Mutating an antibody against a PIN family toxin component

The starting design was an antibody Fv, its heavy and light variable domains set against a largely helical face of a putative toxin-antitoxin system toxin component (PIN family) from unclassified Candidatus Altiarchaeales. All structures and binding outcomes here were computed, and none was measured in an assay.

Target: MKIVADTNTLISAFGWEGNEYQLIEKCLLGEVTMVLSLNILKEFKDVAKRPKFGFGDEDIDEFIDALIRICVVVQPEKKLEVSRDPKDNIILECAISGNVDYIVSGDGDLLDLEEYDGIGIVNAKEVLELIEKE

Starting design: VH: EVQLVESGGGLVQPGGSLRLSCAASEFTGEWYRESWVRQAPGKGLEWVSVIYQFNQIHYADSVKGRFTISRDSSKNTLYLQMNSLRAEDTAVYYCARYVVLEHTTYWGQGTLVTVSS VL: DIQMTQPPSPLFASVGDRVTITCRASQSIRKNLAWYQQKPGKAPKLLIYKASNLKSGVPSRFSGSGSETEFTLTISSLQPDDFATYYCQQLADPPYTFGQGTKVEIK

In silico complex, binder last:
Amino acid sequence: MKIVADTNTLISAFGWEGNEYQLIEKCLLGEVTMVLSLNILKEFKDVAKRPKFGFGDEDIDEFIDALIRICVVVQPEKKLEVSRDPKDNIILECAISGNVDYIVSGDGDLLDLEEYDGIGIVNAKEVLELIEKE
Amino acid sequence: EVQLVESGGGLVQPGGSLRLSCAASEFTGEWYRESWVRQAPGKGLEWVSVIYQFNQIHYADSVKGRFTISRDSSKNTLYLQMNSLRAEDTAVYYCARYVVLEHTTYWGQGTLVTVSS
Amino acid sequence: DIQMTQPPSPLFASVGDRVTITCRASQSIRKNLAWYQQKPGKAPKLLIYKASNLKSGVPSRFSGSGSETEFTLTISSLQPDDFATYYCQQLADPPYTFGQGTKVEIK
């Protein structure tokens, strides 16, 4: 099973222990393959540095280094305009380039699509249930 | 095999402070979380606090604002600073380390904290 | 907070008995449950992780089952070394609460 996670899922995994953090541990254990792009990692870093979160710069960089080590990084060549939000299109581009089974997001706009090009759109709880059933 | 050794327990008056330490005998590799768990005499286990790989911290409501978990990775040591101690904090305090790749929790043998006049 | 409920102590049993200890979560924890054995004056010892996986070195007479909200620890043939208190712990969401424990005592 291959997945891509949106930026808010990665922020939740980094900052709060819940389904999103457990999903990263599943990736570490090899129970699921997470695909990322440099654009996703750049957006994560920019969002994580926002003062409202209070995250330390060293901790952010350690998490990014961990993600690079445990995930598959792709370079999408085609730009998409499926969503009005360019950040959503970055996730879709990565998902298609990585040939993933699921996009993991808590964003209502993405979840309302339910799927794109045969790729399911689910939240972290739902994908953990799918991984644990295998 | 990792050994965890707690220290710093003792007798303290209500309102006092103690700092517990938990030294690990060796590095357990990447990706672990560390916890304090306590057990009042004759009672069950009570989770107290956790610190995660990327320094996210949680506390039980009963200790929030009074206790502070921390660690020094260079010393392979976990700490619990306990302030404003109450009689109900009397317990054996265990440290525990969950190592993700090993699917294993290592436990120390505990240190006794007694809060009494 | 997720509450974990175990049967009241003590549970009386004889050597050779099949012993079953249940644990109920107040909400779904999927398979994020651990079982521990504790003897007086000793630290807890992990028996089962992720509801059903036997930790290396634990005797095969121990097994775990269940998911979501209902979980079971089974000792297929009780041995003298198995008289102890058994705790379940949920590891889905902090606070990582324990059940109140089930003490297995000689009948």
């Amino acid at each position: 099973m291959k997945i891509v996670a949106d930026t808010n899922t990665l922020i939740s995994a980094f900052g709060w222990e819940g389904n999103e953090y457990q999903l990263i541990e599943k990736c570490l254990l090899g129970e699921v393959t997470m695909v990322l792009s440099l654009n996703i990692l750049k957006e994560f870093k920019d969002v994580a540095k926002r003062p409202k979160f209070g995250f330390g710069d060293e901790d952010i960089d350690e998490f990014i280094d961990a993600l690079i080590r445990i995930c598959v990084v792709v370079q999408p060549e085609k730009k998409l305009e499926v969503s009005r939000d360019p950040k959503d299109n970055i996730i879709l581009e990565c998902a298609i380039s990585g040939n993933v089974d699921y996009i993991v997001s808590g964003d209502g706009d993405l979840l309302d699509l339910e799927e794109y090009d045969g790729i399911g759109i689910v939240n972290a709880k739902e994908v953990l249930e799918l991984i644990e059933k295998e | 095999e990792v050994q965890l050794v707690e220290s710093g327990g003792g007798l303290v008056q209500p309102g006092g402070s103690l700092r517990l330490s938990c030294a690990a005998s060796e590095f357990t590799g990447e990706w672990y979380r560390e916890s304090w768990v306590r057990q009042a005499p004759g009672k069950g286990l009570e989770w107290v606090s956790v610190i995660y790989q990327f320094n996210q911290i949680h506390y039980a409501d009963s200790v929030k604002g009074r206790f502070t978990i921390s660690r020094d990775s260079s010393k392979n040591t976990l700490y619990l600073q306990m302030n404003s101690l109450r009689a109900e904090d009397t317990a054996v305090y265990y440290c525990a380390r969950y190592v993700v790749l090993e699917h294993t929790t290592y436990w120390g043998q505990g240190t006794l904290v007694t809060v009494s006049s | 907070d997720i509450q974990m409920t175990q049967p009241p102590s003590p549970l009386f049993a004889s050597v050779g008995d099949r012993v079953t200890i249940t644990c109920r979560a107040s909400q779904s924890i999927r398979k994020n449950l651990a079982w521990y054995q504790q003897k007086p004056g000793k630290a807890p010892k992990l028996l089962i992780y992720k509801a059903s996986n036997l930790k290396s070195g634990v005797p095969s007479r121990f097994s775990g089952s269940g998911s979501e909200t209902e979980f079971t620890l089974t000792i297929s043939s009780l041995q003298p070394d198995d008289f102890a208190t058994y705790y379940c712990q949920q590891l889905a969401d902090p606070p990582y609460t324990f059940g109140q424990g089930t003490k297995v005592e000689i009948k």

Binder residues carry H: or L: for the heavy or light chain, target residues have no prefix, and numbering runs sequentially along each chain.

H:Trp31 lay against Ile24, Leu28, Ala66 and Ile70, and H:Phe54 against Phe14, Glu62 and Phe63. The third heavy-chain loop covered Leu28 and Leu29, while H:Tyr52 and H:His58 rested on Glu17. Salt bridges joined H:Glu30 to Arg69 and H:Arg33 to Glu25, and the light chain hydrogen-bonded to Gln22. Each mutant was made from, and compared with, the best design so far, called the incumbent.

The first mutant, H:leucine 101 to phenylalanine with L:alanine 92 to asparagine, greatly weakened predicted affinity. H:Leu101 had rested on Leu28, and the backbone of L:Ala92 had hydrogen-bonded to Gln22. The mutant could not be placed reliably, so there were no new contacts to explain the loss.

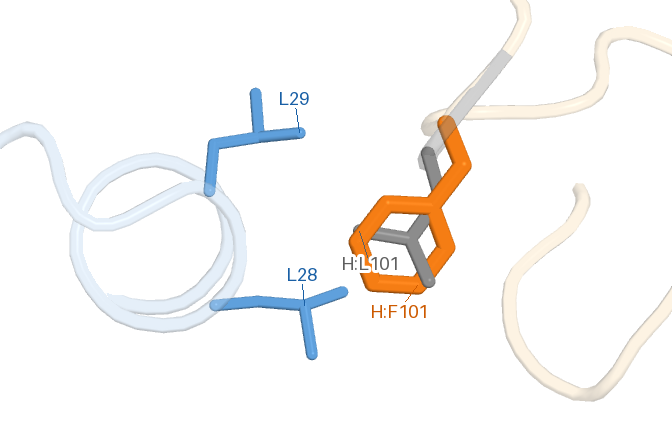
H:leucine 101 to phenylalanine near Leu28 and Leu29, with the old side chain gray, the new one orange and target residues blue. Here and below, any dashes link polar atoms that lie close in one sampled model; only those that persist from model to model count as bonds in the text.

The mutant pairing H:leucine 101 to tyrosine with L:alanine 92 to arginine was predicted to bind worse. L:Arg92 kept the backbone bond to Gln22, but H:Tyr101 only grazed Leu28 and Leu29. A ring may fit that patch less well than leucine, though neither mutation was isolated.

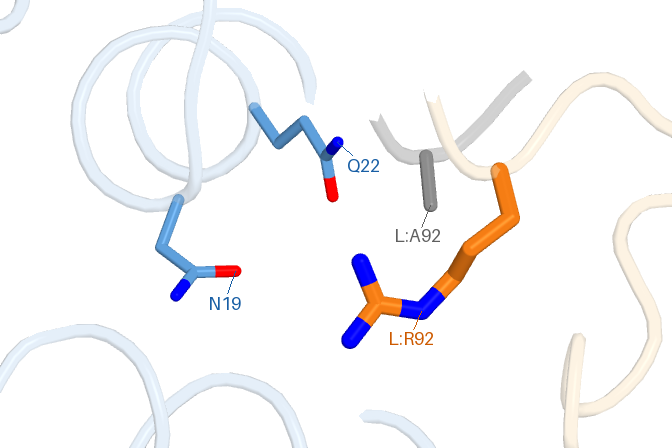
L:alanine 92 to arginine, with Asn19 and Gln22.

For L:arginine 30 to asparagine with L:tyrosine 96 to phenylalanine, the computed binding outlook was positive, and this became the incumbent. The arginine had hydrogen-bonded to Asn19 and Gln22, touched Leu128 and paired with Glu132, whereas asparagine merely brushed Glu132. Position 96 lost its faint touch on Glu17. Elsewhere H:Trp31 gained a hydrogen bond to Glu25 and H:Glu30 lost its salt bridge, but both had also happened in the preceding mutant. The contacts did not explain the gain.

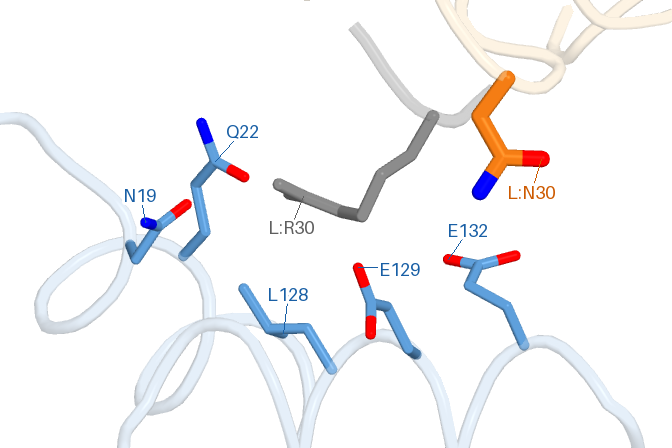
L:arginine 30 to asparagine, with Asn19, Gln22, Leu128 and Glu132.

After H:glutamate 30 to histidine and L:alanine 92 to valine, modelled binding moved sharply downward, and no dependable pose emerged. H:Glu30 had no stable contact to lose, while L:Ala92 bonded to Gln22. All three replacements for that alanine appeared in weaker mutants, hinting that a small residue suits it, although each had a partner mutation.

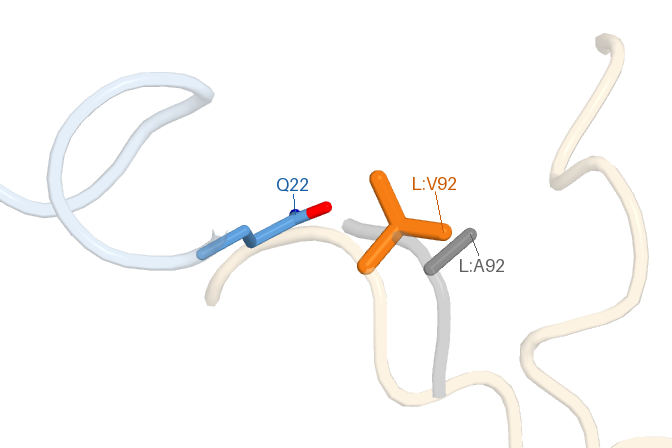
L:alanine 92 to valine, with Gln22.

With H:tyrosine 52 to phenylalanine and H:phenylalanine 54 to leucine, the binder was expected to fall far short of the incumbent. The original rings had lain against Glu17 and Tyr21, and against Phe14 and Phe63, respectively. Leucine may fill that aromatic site poorly, but the pose was too uncertain to tell.

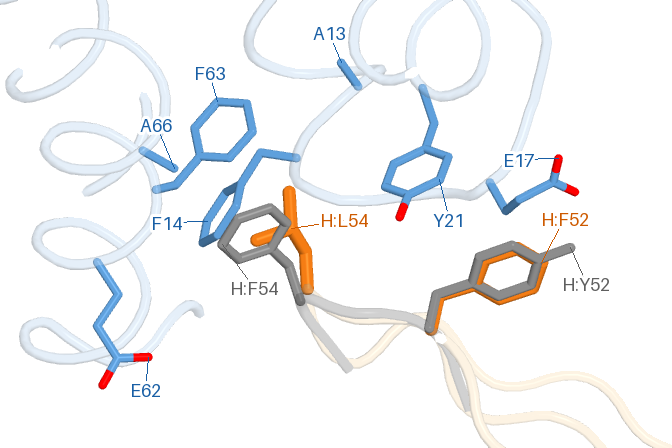
H:tyrosine 52 to phenylalanine and H:phenylalanine 54 to leucine, laid onto the earlier pose near Phe14, Glu17, Tyr21 and Phe63.

Changing H:tyrosine 52 to asparagine and H:histidine 58 to lysine improved predicted affinity, and both were carried forward. Both positions switched from Glu17 to Trp16, which H:Arg33 and H:Val50 now also touched. H:Asn55 regained a hydrogen bond to Asp59, while H:Trp31 let go of Tyr21. Removing two rings plausibly made room for the target's large indole, which can lie favorably along lysine and arginine side chains. Credit belonged to the pair.

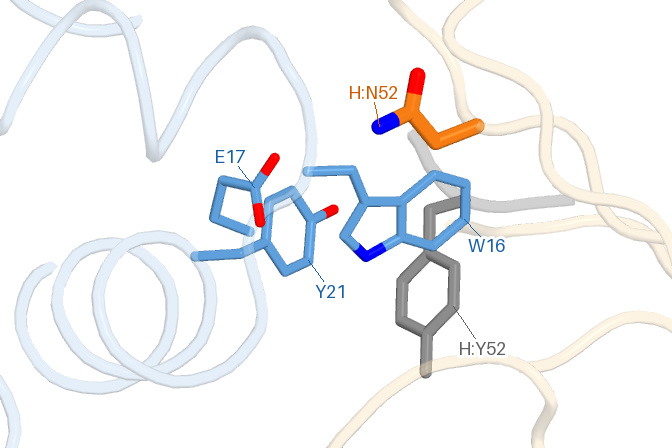
H:tyrosine 52 to asparagine, with Trp16, Glu17 and Tyr21.

The mutant with H:valine 50 to phenylalanine and L:proline 94 to leucine was predicted to bind far worse. Both original residues had touched Trp16, and both replacements met Glu17 instead. H:Arg33 and H:Asn52 also lost Trp16, and a new salt bridge from H:Arg33 to Glu17 did not compensate. The larger side chains probably crowded out the tryptophan.

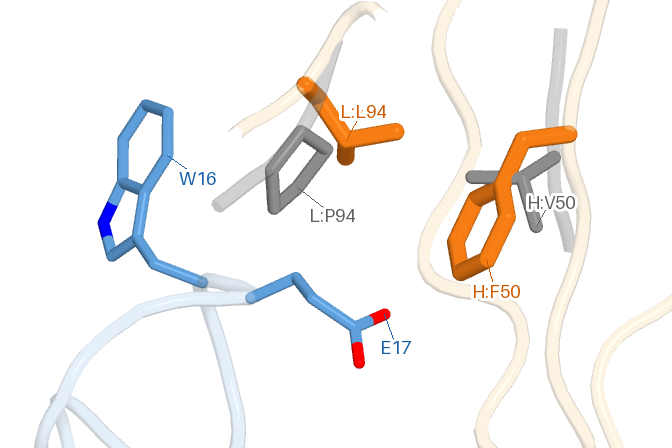
H:valine 50 to phenylalanine and L:proline 94 to leucine, with Trp16 and Glu17.

The computed outlook for H:valine 50 to tyrosine with L:aspartate 93 to threonine was strongly negative. H:Tyr50 traded Trp16 for a hydrogen bond to Glu17, and H:Arg33 and H:Asn52 again lost the tryptophan. L:Thr93 also gave up the aspartate's hydrogen bond to the Gly18 backbone. Either loss could have mattered.

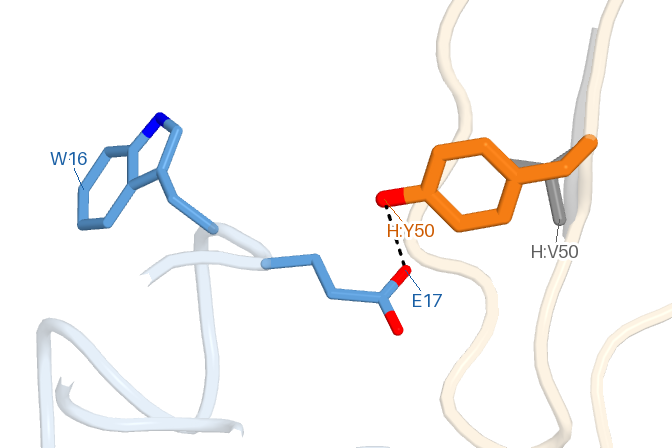
H:valine 50 to tyrosine, with Trp16 and Glu17.

Modelled binding dropped steeply after H:glutamate 30 to lysine and L:asparagine 32 to glycine. The previously unengaged H:30 position gained a salt bridge to Asp65 but brought a positive charge near Arg69. Glycine, lacking a side chain, lost the asparagine's hydrogen bond to Gln22. Repulsion and the missing bond may together have outweighed the new pairing.

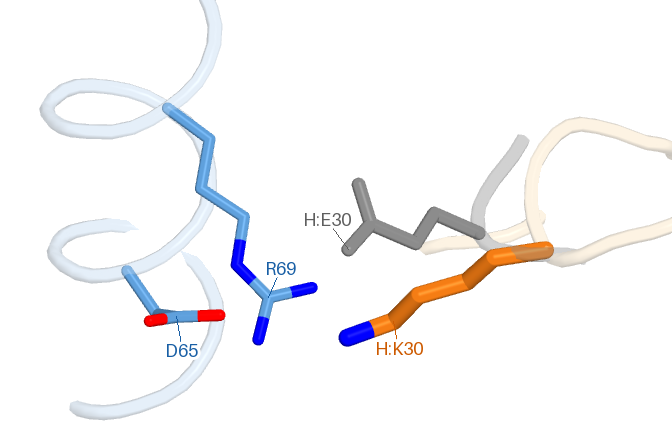
H:glutamate 30 to lysine, with Asp65 and Arg69.

Carrying H:asparagine 52 to proline and H:phenylalanine 54 to tyrosine, the binder was expected to underperform the incumbent by a wide margin. These positions had touched Trp16 and the site formed by Phe14, Glu62, Phe63 and Ala66. Proline restricts the backbone and could have distorted the loop, but no reliable pose was available to show it.

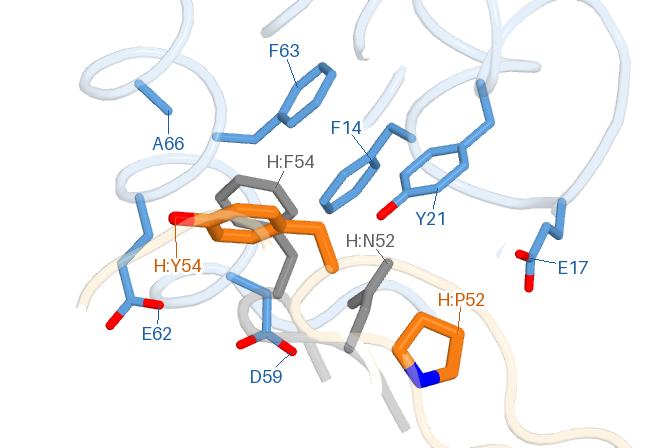
H:asparagine 52 to proline and H:phenylalanine 54 to tyrosine, near Phe14, Glu17, Tyr21 and Phe63.

Together, H:asparagine 52 to threonine and H:histidine 103 to leucine severely weakened predicted affinity. The binder adopted a different pose, with H:52 off Trp16 and H:103 moved from Leu29 to Leu38, Ile68 and Val73. Those new hydrophobic contacts reflected a relocated antibody, so they said little about what suits the original site.

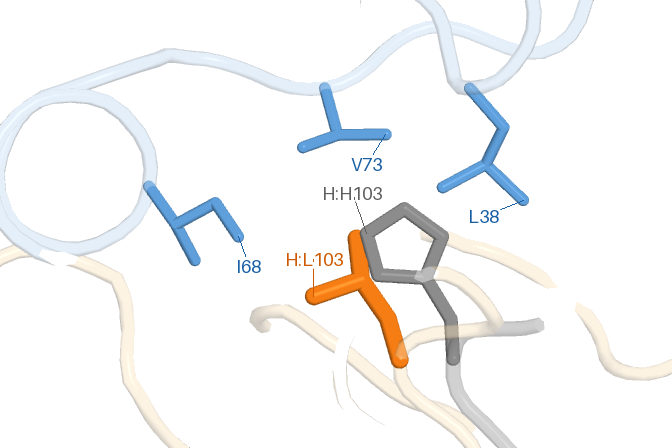
H:histidine 103 to leucine, with the old binder laid onto the new pose near Leu38, Ile68 and Val73.

The mutant combining H:phenylalanine 54 to arginine with L:phenylalanine 96 to valine was predicted to bind much worse, and its placement was uncertain. It removed one ring from the Phe14 and Phe63 site and another from Trp16, which L:Phe96 touched in the incumbent. A charged group at the first and a smaller one at the second would plausibly pack less well.

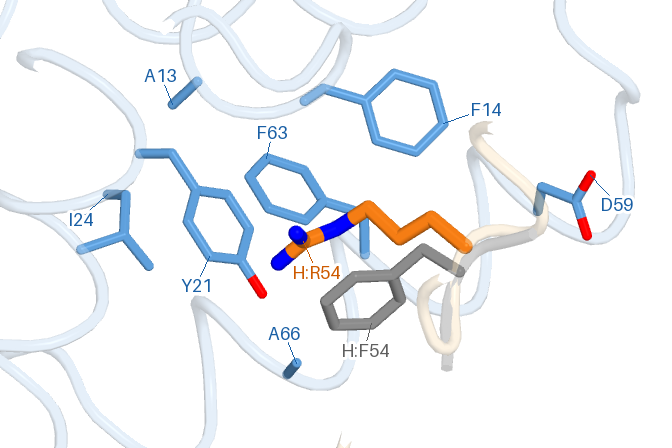
H:phenylalanine 54 to arginine, laid onto the earlier pose near Phe14, Phe63 and Ala66.

For H:valine 100 to isoleucine with H:leucine 101 to proline, the computed outlook was about neutral, and the incumbent stayed. H:Ile100 held Glu25 and Leu28 but lost Leu29, which H:Pro101 just skimmed after leaving Leu28. The leucine's contact therefore seemed dispensable, at least beside isoleucine.

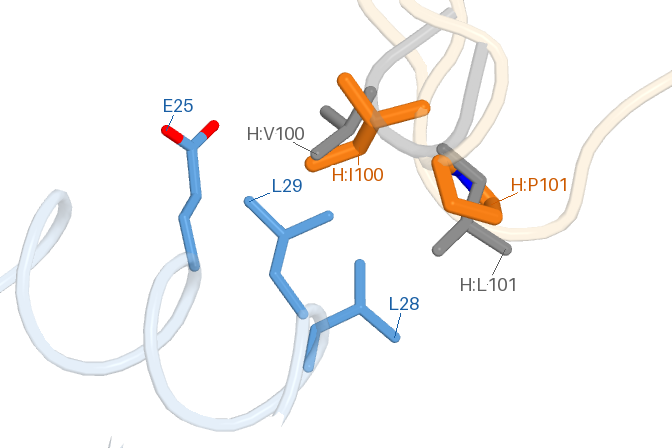
H:valine 100 to isoleucine and H:leucine 101 to proline, with Glu25, Leu28 and Leu29.

Following H:isoleucine 51 to lysine and H:phenylalanine 54 to tyrosine, modelled binding moved downward. H:51 lost a marginal contact with Trp16, while H:Tyr54 kept Glu62, Phe63 and Ala66 but lost Phe14. The added hydroxyl may suit this mostly nonpolar site poorly, though the lysine could also have been responsible.

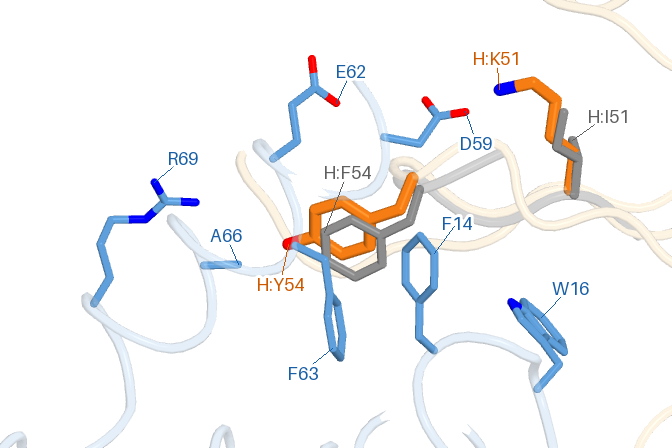
H:isoleucine 51 to lysine and H:phenylalanine 54 to tyrosine, with Phe14, Trp16, Glu62, Phe63 and Ala66.

With H:valine 50 to isoleucine and H:leucine 101 to proline, the binder was expected to trail the incumbent badly. H:Pro101 made only glancing contact with Leu28 and Leu29, and H:Ile50, H:Arg33 and H:Asn52 all lacked contact with Trp16. Since the proline had been tolerated in another pairing, suspicion fell on H:50, where even one extra carbon may have displaced the tryptophan.

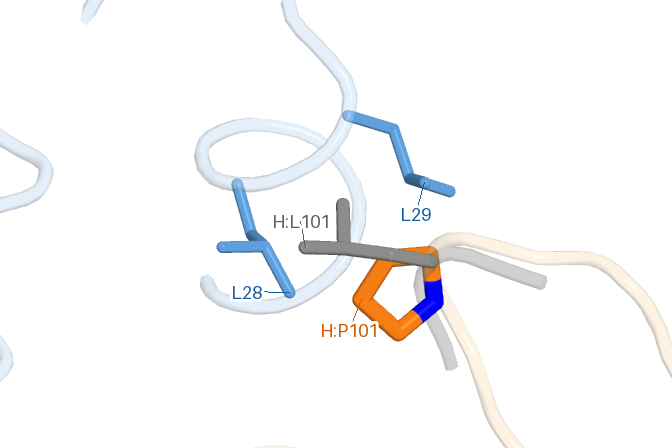
H:leucine 101 to proline, with Leu28 and Leu29.

Changing H:glutamine 56 to arginine and L:asparagine 30 to leucine improved predicted affinity, giving a new incumbent. H:Arg56 kept the glutamine's contacts with Phe14, Trp16 and Phe55 and added a salt bridge to Asp59. L:Leu30 settled against Leu128, which asparagine had hardly reached. Each matched its surroundings, charge to opposite charge and hydrocarbon to hydrocarbon, but their separate contributions were unknown.

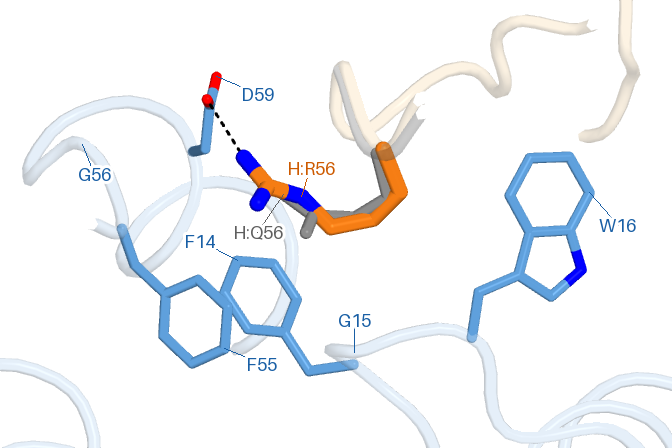
H:glutamine 56 to arginine, with Phe14, Trp16, Phe55 and Asp59.

That mutant was the best design overall, predicted to bind far better than the start and with a confidently modelled interface. It differed from the start by H:Asn52, H:Arg56, H:Lys58, L:Leu30 and L:Phe96.

Final design: VH: EVQLVESGGGLVQPGGSLRLSCAASEFTGEWYRESWVRQAPGKGLEWVSVINQFNRIKYADSVKGRFTISRDSSKNTLYLQMNSLRAEDTAVYYCARYVVLEHTTYWGQGTLVTVSS VL: DIQMTQPPSPLFASVGDRVTITCRASQSILKNLAWYQQKPGKAPKLLIYKASNLKSGVPSRFSGSGSETEFTLTISSLQPDDFATYYCQQLADPPFTFGQGTKVEIK

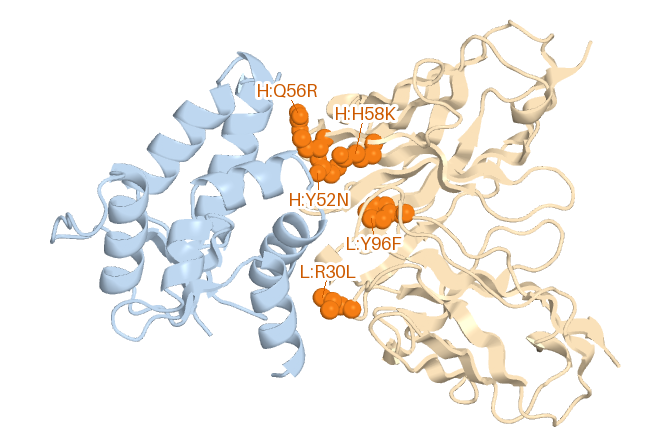
The whole final complex, with the target pale blue, the binder pale orange and side chains that differ from the start as orange spheres.

Above all, the predictions favored a binder that made room for Trp16 and surrounded it. That meant valine at H:50 and asparagine at H:52, with H:Arg33, H:Arg56, H:Lys58, L:Pro94 and L:Phe96 completing the lining. They also favored phenylalanine at H:54 against Phe14 and Phe63, and aliphatic residues at H:100 and L:30 against Leu28 and Leu128. H:Trp31, never mutated, covered the neighboring hydrophobic patch. Around these, the favored design placed arginines opposite Glu25 and Asp59, glutamate opposite Arg69, L:Asn32 and a small L:92 at Gln22, and L:Asp93 at the Gly18 backbone.

The predictions disfavored enlarging H:50 or L:92, replacing H:Phe54, putting a ring at H:101 and bringing positive charge near Arg69, and new bonds to Glu17 did not make up for losing Trp16. Because every mutant carried two mutations, these preferences remained inferences about individual positions.